Designing a nanobody against a NinB family protein

A loop tryptophan is the landmark of this site on a NinB family protein from Oceanospirillaceae.

Target sequence: MAKEITIHPDSTAQQRFTALKQFMLEALTGGPISVLIRRPSRSREQEKLYHKLIAVISDQVVFETWRPDSDPGRVVYLFDRRRRRKYKPEIWKALLVDQFEQERAAMGQPLRKPGHVVPALDGSGRLVSVRPSTTGFSVSEGSDFIEFIYAYGVELGVQWPATAEEIAAAEREWIASNRGEAA

Starting nanobody: QVQLVETGGGLVQAGGSLRLSCAASGSTRLIHEMGWFRQAPGKEREFVATIEFVNGETYYADSVKGRFTISRDNGKNMVYLQMHSLKPEDTAIYYCAARLPTLPSSSESEEYWGQGTQVTVSS

Structure prediction before any mutation:
Amino acid sequence: MAKEITIHPDSTAQQRFTALKQFMLEALTGGPISVLIRRPSRSREQEKLYHKLIAVISDQVVFETWRPDSDPGRVVYLFDRRRRRKYKPEIWKALLVDQFEQERAAMGQPLRKPGHVVPALDGSGRLVSVRPSTTGFSVSEGSDFIEFIYAYGVELGVQWPATAEEIAAAEREWIASNRGEAA
Amino acid sequence: QVQLVETGGGLVQAGGSLRLSCAASGSTRLIHEMGWFRQAPGKEREFVATIEFVNGETYYADSVKGRFTISRDNGKNMVYLQMHSLKPEDTAIYYCAARLPTLPSSSESEEYWGQGTQVTVSS
Repeated sequence: MAKEITIHPDSTAQQRFTALKQFMLEALTGGPISVLIRRPSRSREQEKLYHKLIAVISDQVVFETWRPDSDPGRVVYLFDRRRRRKYKPEIWKALLVDQFEQERAAMGQPLRKPGHVVPALDGSGRLVSVRPSTTGFSVSEGSDFIEFIYAYGVELGVQWPATAEEIAAAEREWIASNRGEAA
Repeated sequence: QVQLVETGGGLVQAGGSLRLSCAASGSTRLIHEMGWFRQAPGKEREFVATIEFVNGETYYADSVKGRFTISRDNGKNMVYLQMHSLKPEDTAIYYCAARLPTLPSSSESEEYWGQGTQVTVSS
């Protein structure tokens, strides 16, 4: 479980350093830790937001199948050998990124860093798909992805918590307020 | 709301071939699996073949392996059942079906079925 704290260069900084120290000391009782120091960014904030939405989808959506197997009545998930009924968030992220890319391409608005295919190393002629990385999304693309995930969940009938609606609305307002400033 | 329409049924002599088609319309983005089932007179509906959309994996009943092929048309919500080496015991109404994901608020997956198409194999 990752912990993230933003420290501002103001009068609260010392208090936040103290809190961070106490958190790290507690974490060390469970073994070594890694600490990453970085500048805050809009893209990082967007990453936190869409991962929250993906987690909601991952928690609620179950896949069942008609495929026969040696033990009838058992549900078998395609990517989980332990027969779980749900995809993990990282699988959902990959699926949603793929669908998002396809829909943007169909609208004539492809991602600035799109996915592609390359030949497999075995010389068979099989193609390997290289999906877009969300780290390559622009701020505008990140905002569109957040709205896409929310709309996709609505279409699925996902029970969105109020915080998910607030996240989607806030991102639309942020983009509207900041679209011209990057020039 | 998903609607499924089967086509391609008919009368064929034993050893012959037919290709069934199923067109899906409505909320088709949510479909993760489509399949074919059949029901002969006086018998229960039985599984024939299925295709899972995410990875393209196909599965067949033992009675049709090697003779039937299920496939999906990319860019369309069309699923096909290519039937070869047909036998009189393949005579049945063939139904297309689609399955959508299950939510925690529902104890059952949503399934949609077509009207069926008759396949008759004469000896």

All structures and outcomes here are computed, and none has been checked by experiment. Residues are numbered sequentially along each chain, not by an antibody convention.

That tryptophan, target W66, initially lies against binder E33, F37, A97, R99 and E111. The binder's CDR1 loop also reaches helical target residues E103 and E155, CDR2 meets target R67, and CDR3 follows the target's Q60 to E64 stretch. Each trial modifies the running best and is compared with it.

Trial 1. Binder S107, in CDR3, has no lasting contact with the target. What does S107P do?

Prediction: The change is computed to be highly favorable and is carried forward. The proline makes no steady contact either, but binder L30 and H32 now touch target F63 and E64, respectively, and binder S105 hydrogen-bonds to the backbone of target G157. Proline restricts backbone motion, so it may hold CDR3 in a useful shape.

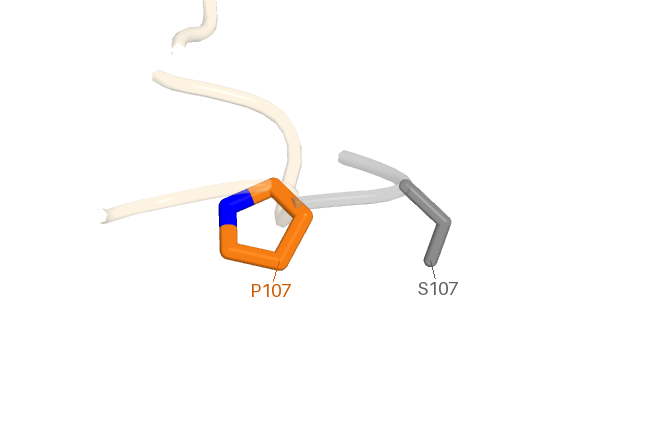
S107P, with the old side chain gray and the new one orange; target residues, blue in close-ups, are too distant to appear. The close-ups each come from a single predicted structure, whose polar contacts are dashed; only those that persist from model to model count as bonds in the text.

Trial 2. In CDR3, T102 pairs backbones with target V62, and S105 hydrogen-bonds to the backbone of target G157. How does T102E/S105R fare?

Prediction: It underperforms badly in silico and is discarded. The binder cannot be placed reliably on the target, so no contacts explain the loss or implicate either new charge.

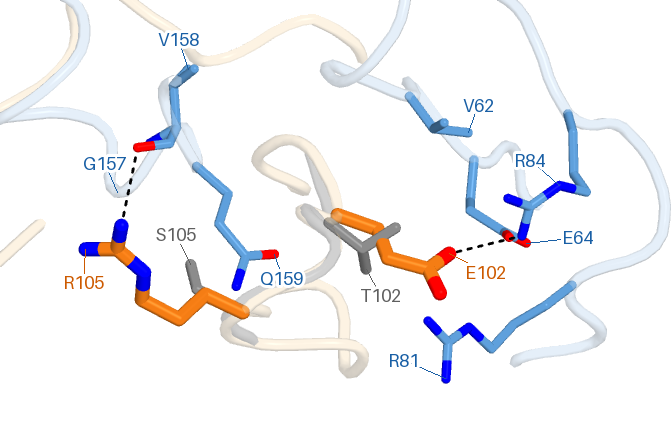
T102E/S105R amid target residues including V62, E64, R84 and G157.

Trial 3. CDR3 residue P101 rests on target V61 and F63, while binder S106 has no regular partner. What follows from P101Y/S106E?

Prediction: The pair comes out ahead in the prediction and becomes the running best. Y101 keeps the proline's partners and adds target Y87 and W92, while the E106 backbone hydrogen-bonds to target R84. Binder S27 and R29 gain hydrogen bonds to target E155 and Y152, respectively. A ring plausibly suits the aromatic patch, although neither change is tested alone.

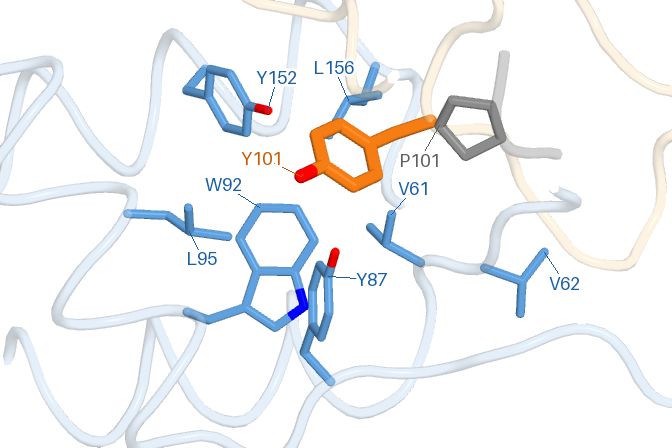
P101Y with nearby target residues, including V61, Y87 and W92.

Trial 4. In CDR3, P104 touches target V62, and E106 meets target R84 through its backbone. What is the effect of P104E/E106A?

Prediction: This is predicted to be severely damaging and is not kept. E104 gains a backbone hydrogen bond with target Q60 and a salt bridge with target K86. However, binder positions 103 and 106 release target R84, and binder S27 loses its bond to target E155. These losses may outweigh the gains.

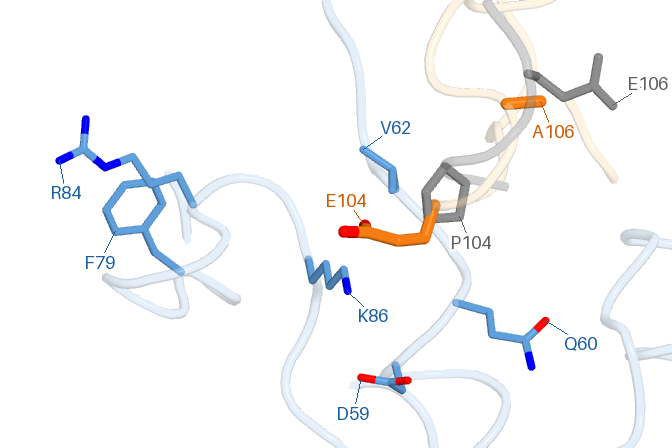
P104E/E106A near target Q60, V62, R84 and K86.

Trial 5. P104 still lies against target V62, and E111, further along CDR3, against target W66. How does P104E/E111K compare?

Prediction: It outperforms the running best in silico, and both changes stay. E104 again bonds to target Q60 and K86, and its backbone now reaches target R84. K111 maintains the contact with target W66. Glutamate at 104 is thus acceptable, suggesting that the contrast with trial 4 comes from keeping E106, adding K111, or both.

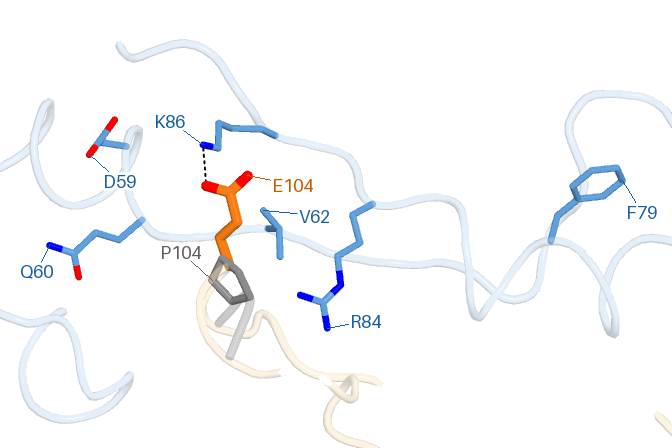
P104E beside target Q60, V62, R84 and K86.

Trial 6. CDR3's R99 runs along target E64, T65 and W66, forming a salt bridge and a hydrogen bond with E64. Binder P107 bonds to target R84 through its backbone. What does R99V/P107T bring?

Prediction: The pair is predicted to weaken binding and is dropped. T107 preserves the backbone bond, but V99 touches only target W66. Binder K111 takes up a salt bridge with target E64, apparently without compensating. Losing arginine's reach, proline's rigidity, or both could be responsible.

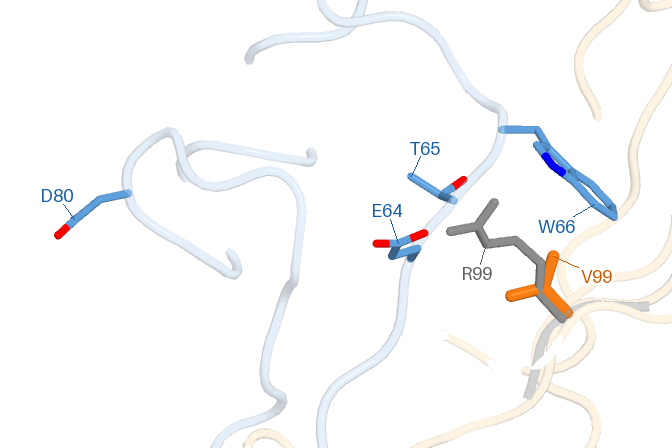
R99V with target E64, T65, W66 and D80.

Trial 7. A97, at the base of CDR3, sits against target W66. What happens with A97S?

Prediction: The change is computed to be neutral, and alanine stays. Serine still touches target W66, suggesting that either small side chain fits there. Elsewhere, target R67 trades packing with binder Y59 for a bond to the backbone of binder T58.

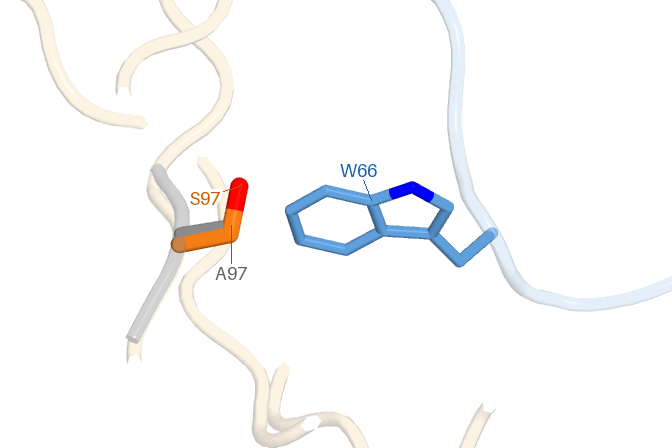
A97S next to target W66.

Trial 8. In CDR3, T102 lies on target V62 and pairs backbones with it, while E106 bonds to target R84. Where does T102I/E106K land?

Prediction: It finishes about level in silico and is not adopted. Both hydrogen bonds survive. They use the binder's backbone, which probably explains why even a charge reversal at 106 is accommodated.

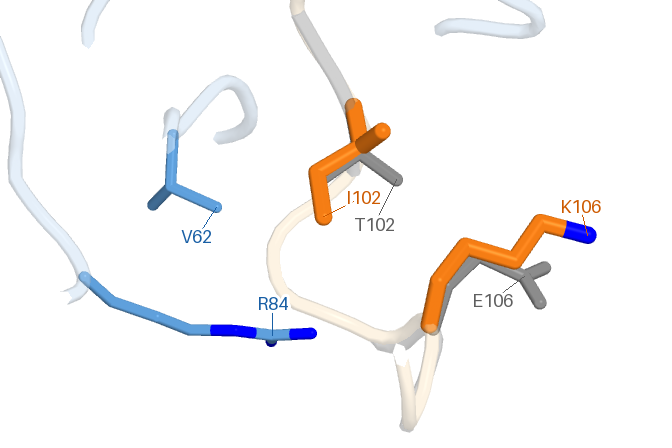
T102I/E106K with target V62 and R84.

Trial 9. V54 in CDR2 contacts target Y87 and L95, and L103 in CDR3 contacts target G157 and V158. What comes of V54L/L103Y?

Prediction: The pair is computed to be unfavorable and is set aside. L54 adds target V76 and I91, but Y103 loses target V158, and hydrogen bonds from binder E52, P107 and S109 disappear. The extra bulk at either position may shift the interface.

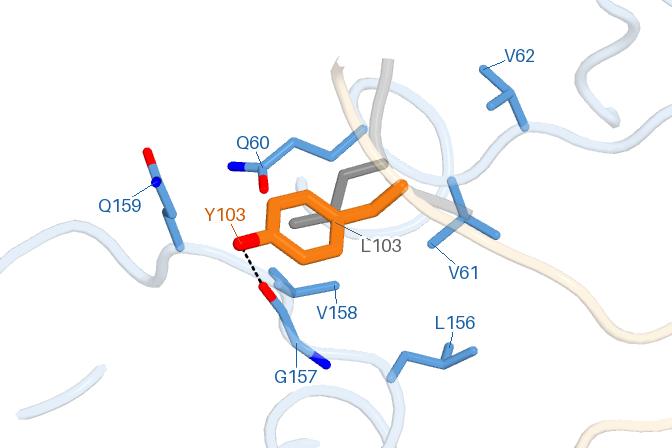
L103Y among target residues including Q60, G157 and V158.

Trial 10. With binder L103 again on target G157 and V158, what does L103W do alone?

Prediction: It comes out far behind in the prediction, so leucine remains. Tryptophan touches target G157 but not V158, just as tyrosine does. A broad, rigid ring seems to fit this surface less well than a branched aliphatic side chain.

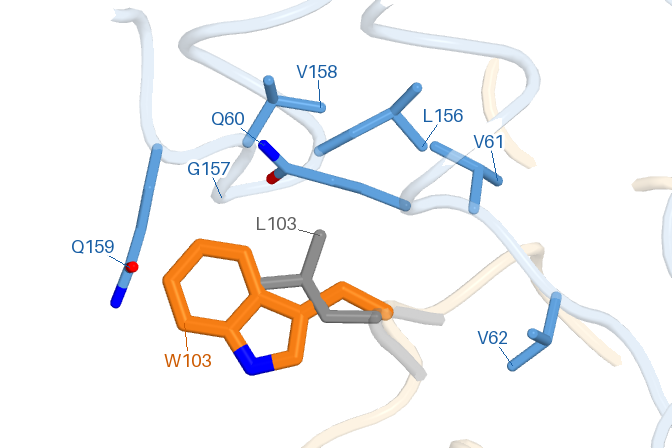
L103W near target Q60, L156, G157 and V158.

Trial 11. CDR3's E104 forms a salt bridge with target K86, and both it and binder E106 make backbone bonds to target R84. How does E104Y/E106I perform?

Prediction: The pair is predicted to be tolerated without a clear gain, so both glutamates stay. The salt bridge goes, but the backbone bonds persist and Y104 reaches target L78 and F79. The new hydrophobic contact may offset the lost charge pairing.

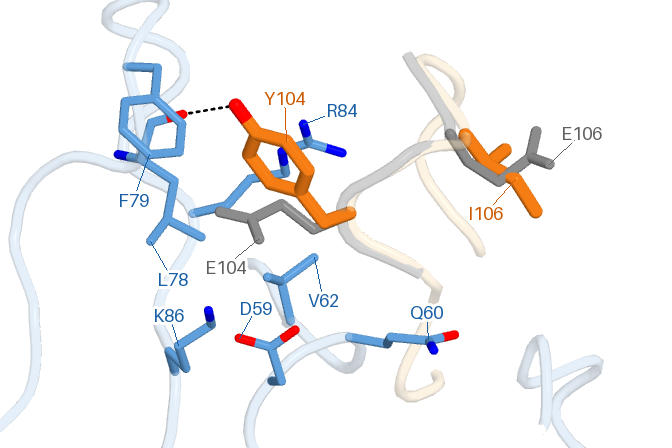
E104Y/E106I beside target Q60, L78, F79, R84 and K86.

Trial 12. In CDR1, S27 hydrogen-bonds to target E155, while E33 nestles against target T65 and W66 and hydrogen-bonds to both. What is the result of S27G/E33Y?

Prediction: Binding is predicted to weaken sharply, and the pair is rejected. G27 only grazes target E155, and Y33 contacts target F79 instead of the glutamate's partners. Binder F37 and A97 also lose target W66. Disruption around the tryptophan is a plausible cause, though the lost serine bond may contribute.

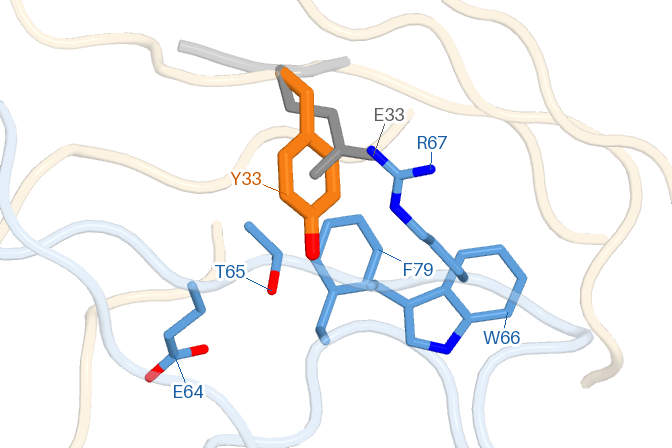
E33Y with target T65, W66, F79 and their neighbors.

Trial 13. Y101 in CDR3 sits among target V61, F63, Y87 and W92. What does removing its hydroxyl with Y101F do?

Prediction: The computed result is essentially unchanged, and tyrosine is retained. Phenylalanine keeps the same partners, suggesting that the hydroxyl adds little to the ring.

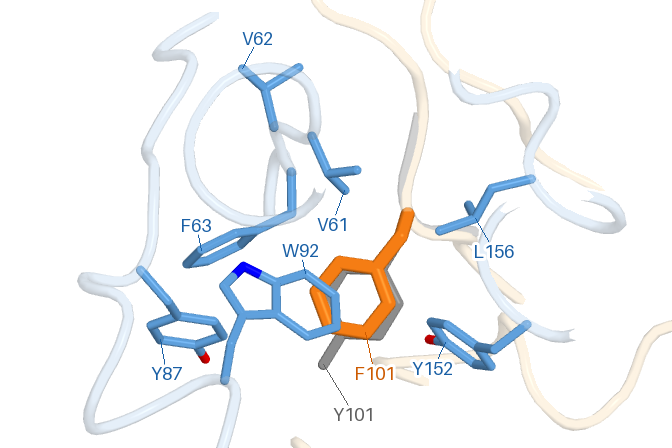
Y101F among target V61, F63, Y87 and W92.

Trial 14. In CDR3, A97 adjoins target W66, and L103 covers target G157 and V158. How does A97S/L103F turn out?

Prediction: It is computed to be strongly unfavorable and goes no further. S97 keeps its contact, and F103 even adds target Q60 and L156, but binder S27 and P107 lose hydrogen bonds. Since A97S alone is neutral, phenylalanine is the likelier cause, in line with the other rings at 103. Its own contacts do not explain the drop.

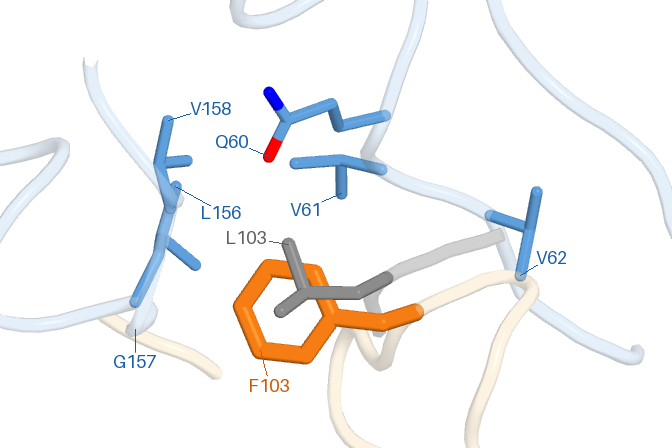
L103F near target Q60, L156, G157 and V158.

Trial 15. Binder Y101 occupies the patch formed by target V61, F63, Y87 and W92. What happens with Y101R?

Prediction: The variant underperforms in silico and is not carried forward. Arginine retains target F63 and W92 but loses target V61 and Y87. A flexible, charged side chain probably covers this largely nonpolar patch less well than tyrosine or phenylalanine.

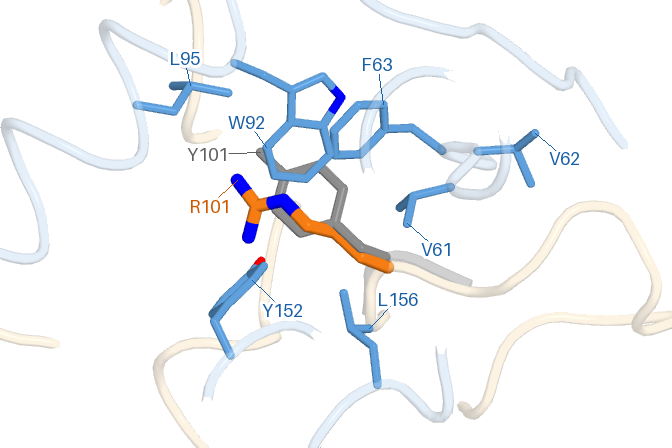
Y101R with target residues including V61, F63 and W92.

Trial 16. T50 in CDR2 touches target W66, and T102 in CDR3 pairs with target V62. What does T50Q/T102M yield?

Prediction: It roughly ties in the prediction, leaving the running best in place. Q50 exchanges target W66 for a hydrogen bond to target R67, while M102 keeps the backbone pairing and adds target E64. Gains and losses appear to cancel.

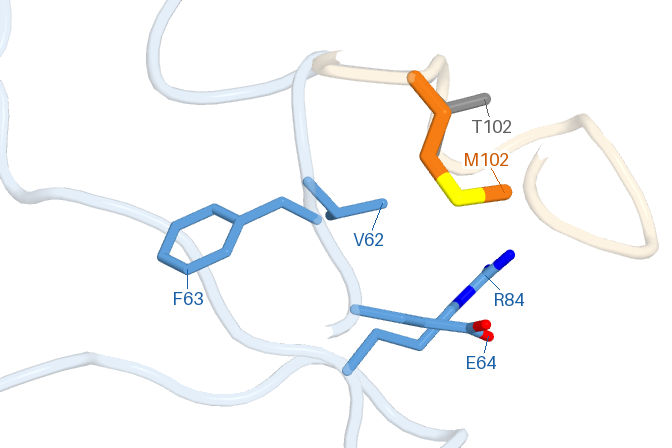
T102M beside target V62, F63, E64 and R84.

The overall best is the design from trial 5, carrying P101Y/P104E/S106E/S107P/E111K. It comes out far ahead of the start in the prediction, with a confidently modelled interface.

Final nanobody: QVQLVETGGGLVQAGGSLRLSCAASGSTRLIHEMGWFRQAPGKEREFVATIEFVNGETYYADSVKGRFTISRDNGKNMVYLQMHSLKPEDTAIYYCAARLYTLESEPESEKYWGQGTQVTVSS

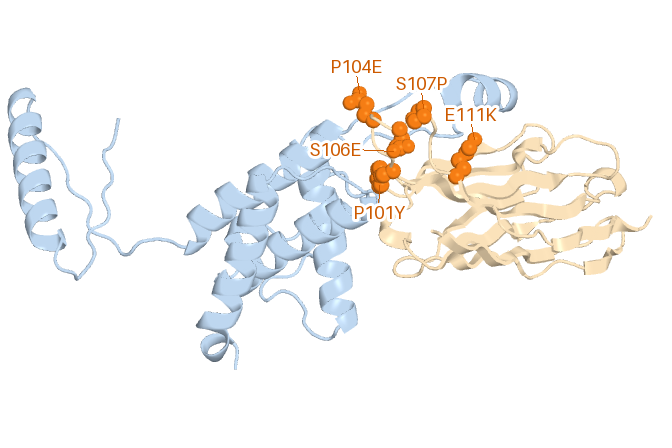
The final complex, with the target pale blue, the binder pale orange and side chains that differ from the start as orange spheres.

The predictions favor a binder that surrounds target W66 and bonds to its loop, using E33, F37, a small residue at 97 and the long, positive R99. On the flanks, binder R29 forms salt bridges with target E103 and E155, and binder E57 with target R67, although no trial varies either position.

In CDR3, they favor an aromatic ring at 101, leucine at 103 and proline at 107, the only change that proves advantageous on its own in silico. Positions 102, 104 and 106 hydrogen-bond through their backbones and accept several side chains, though T102E/S105R and P104E/E106A are both computed to be very costly. The predictions also argue against rings at 103, arginine at 101, and combinations that remove E33 or R99 from the target's tryptophan loop.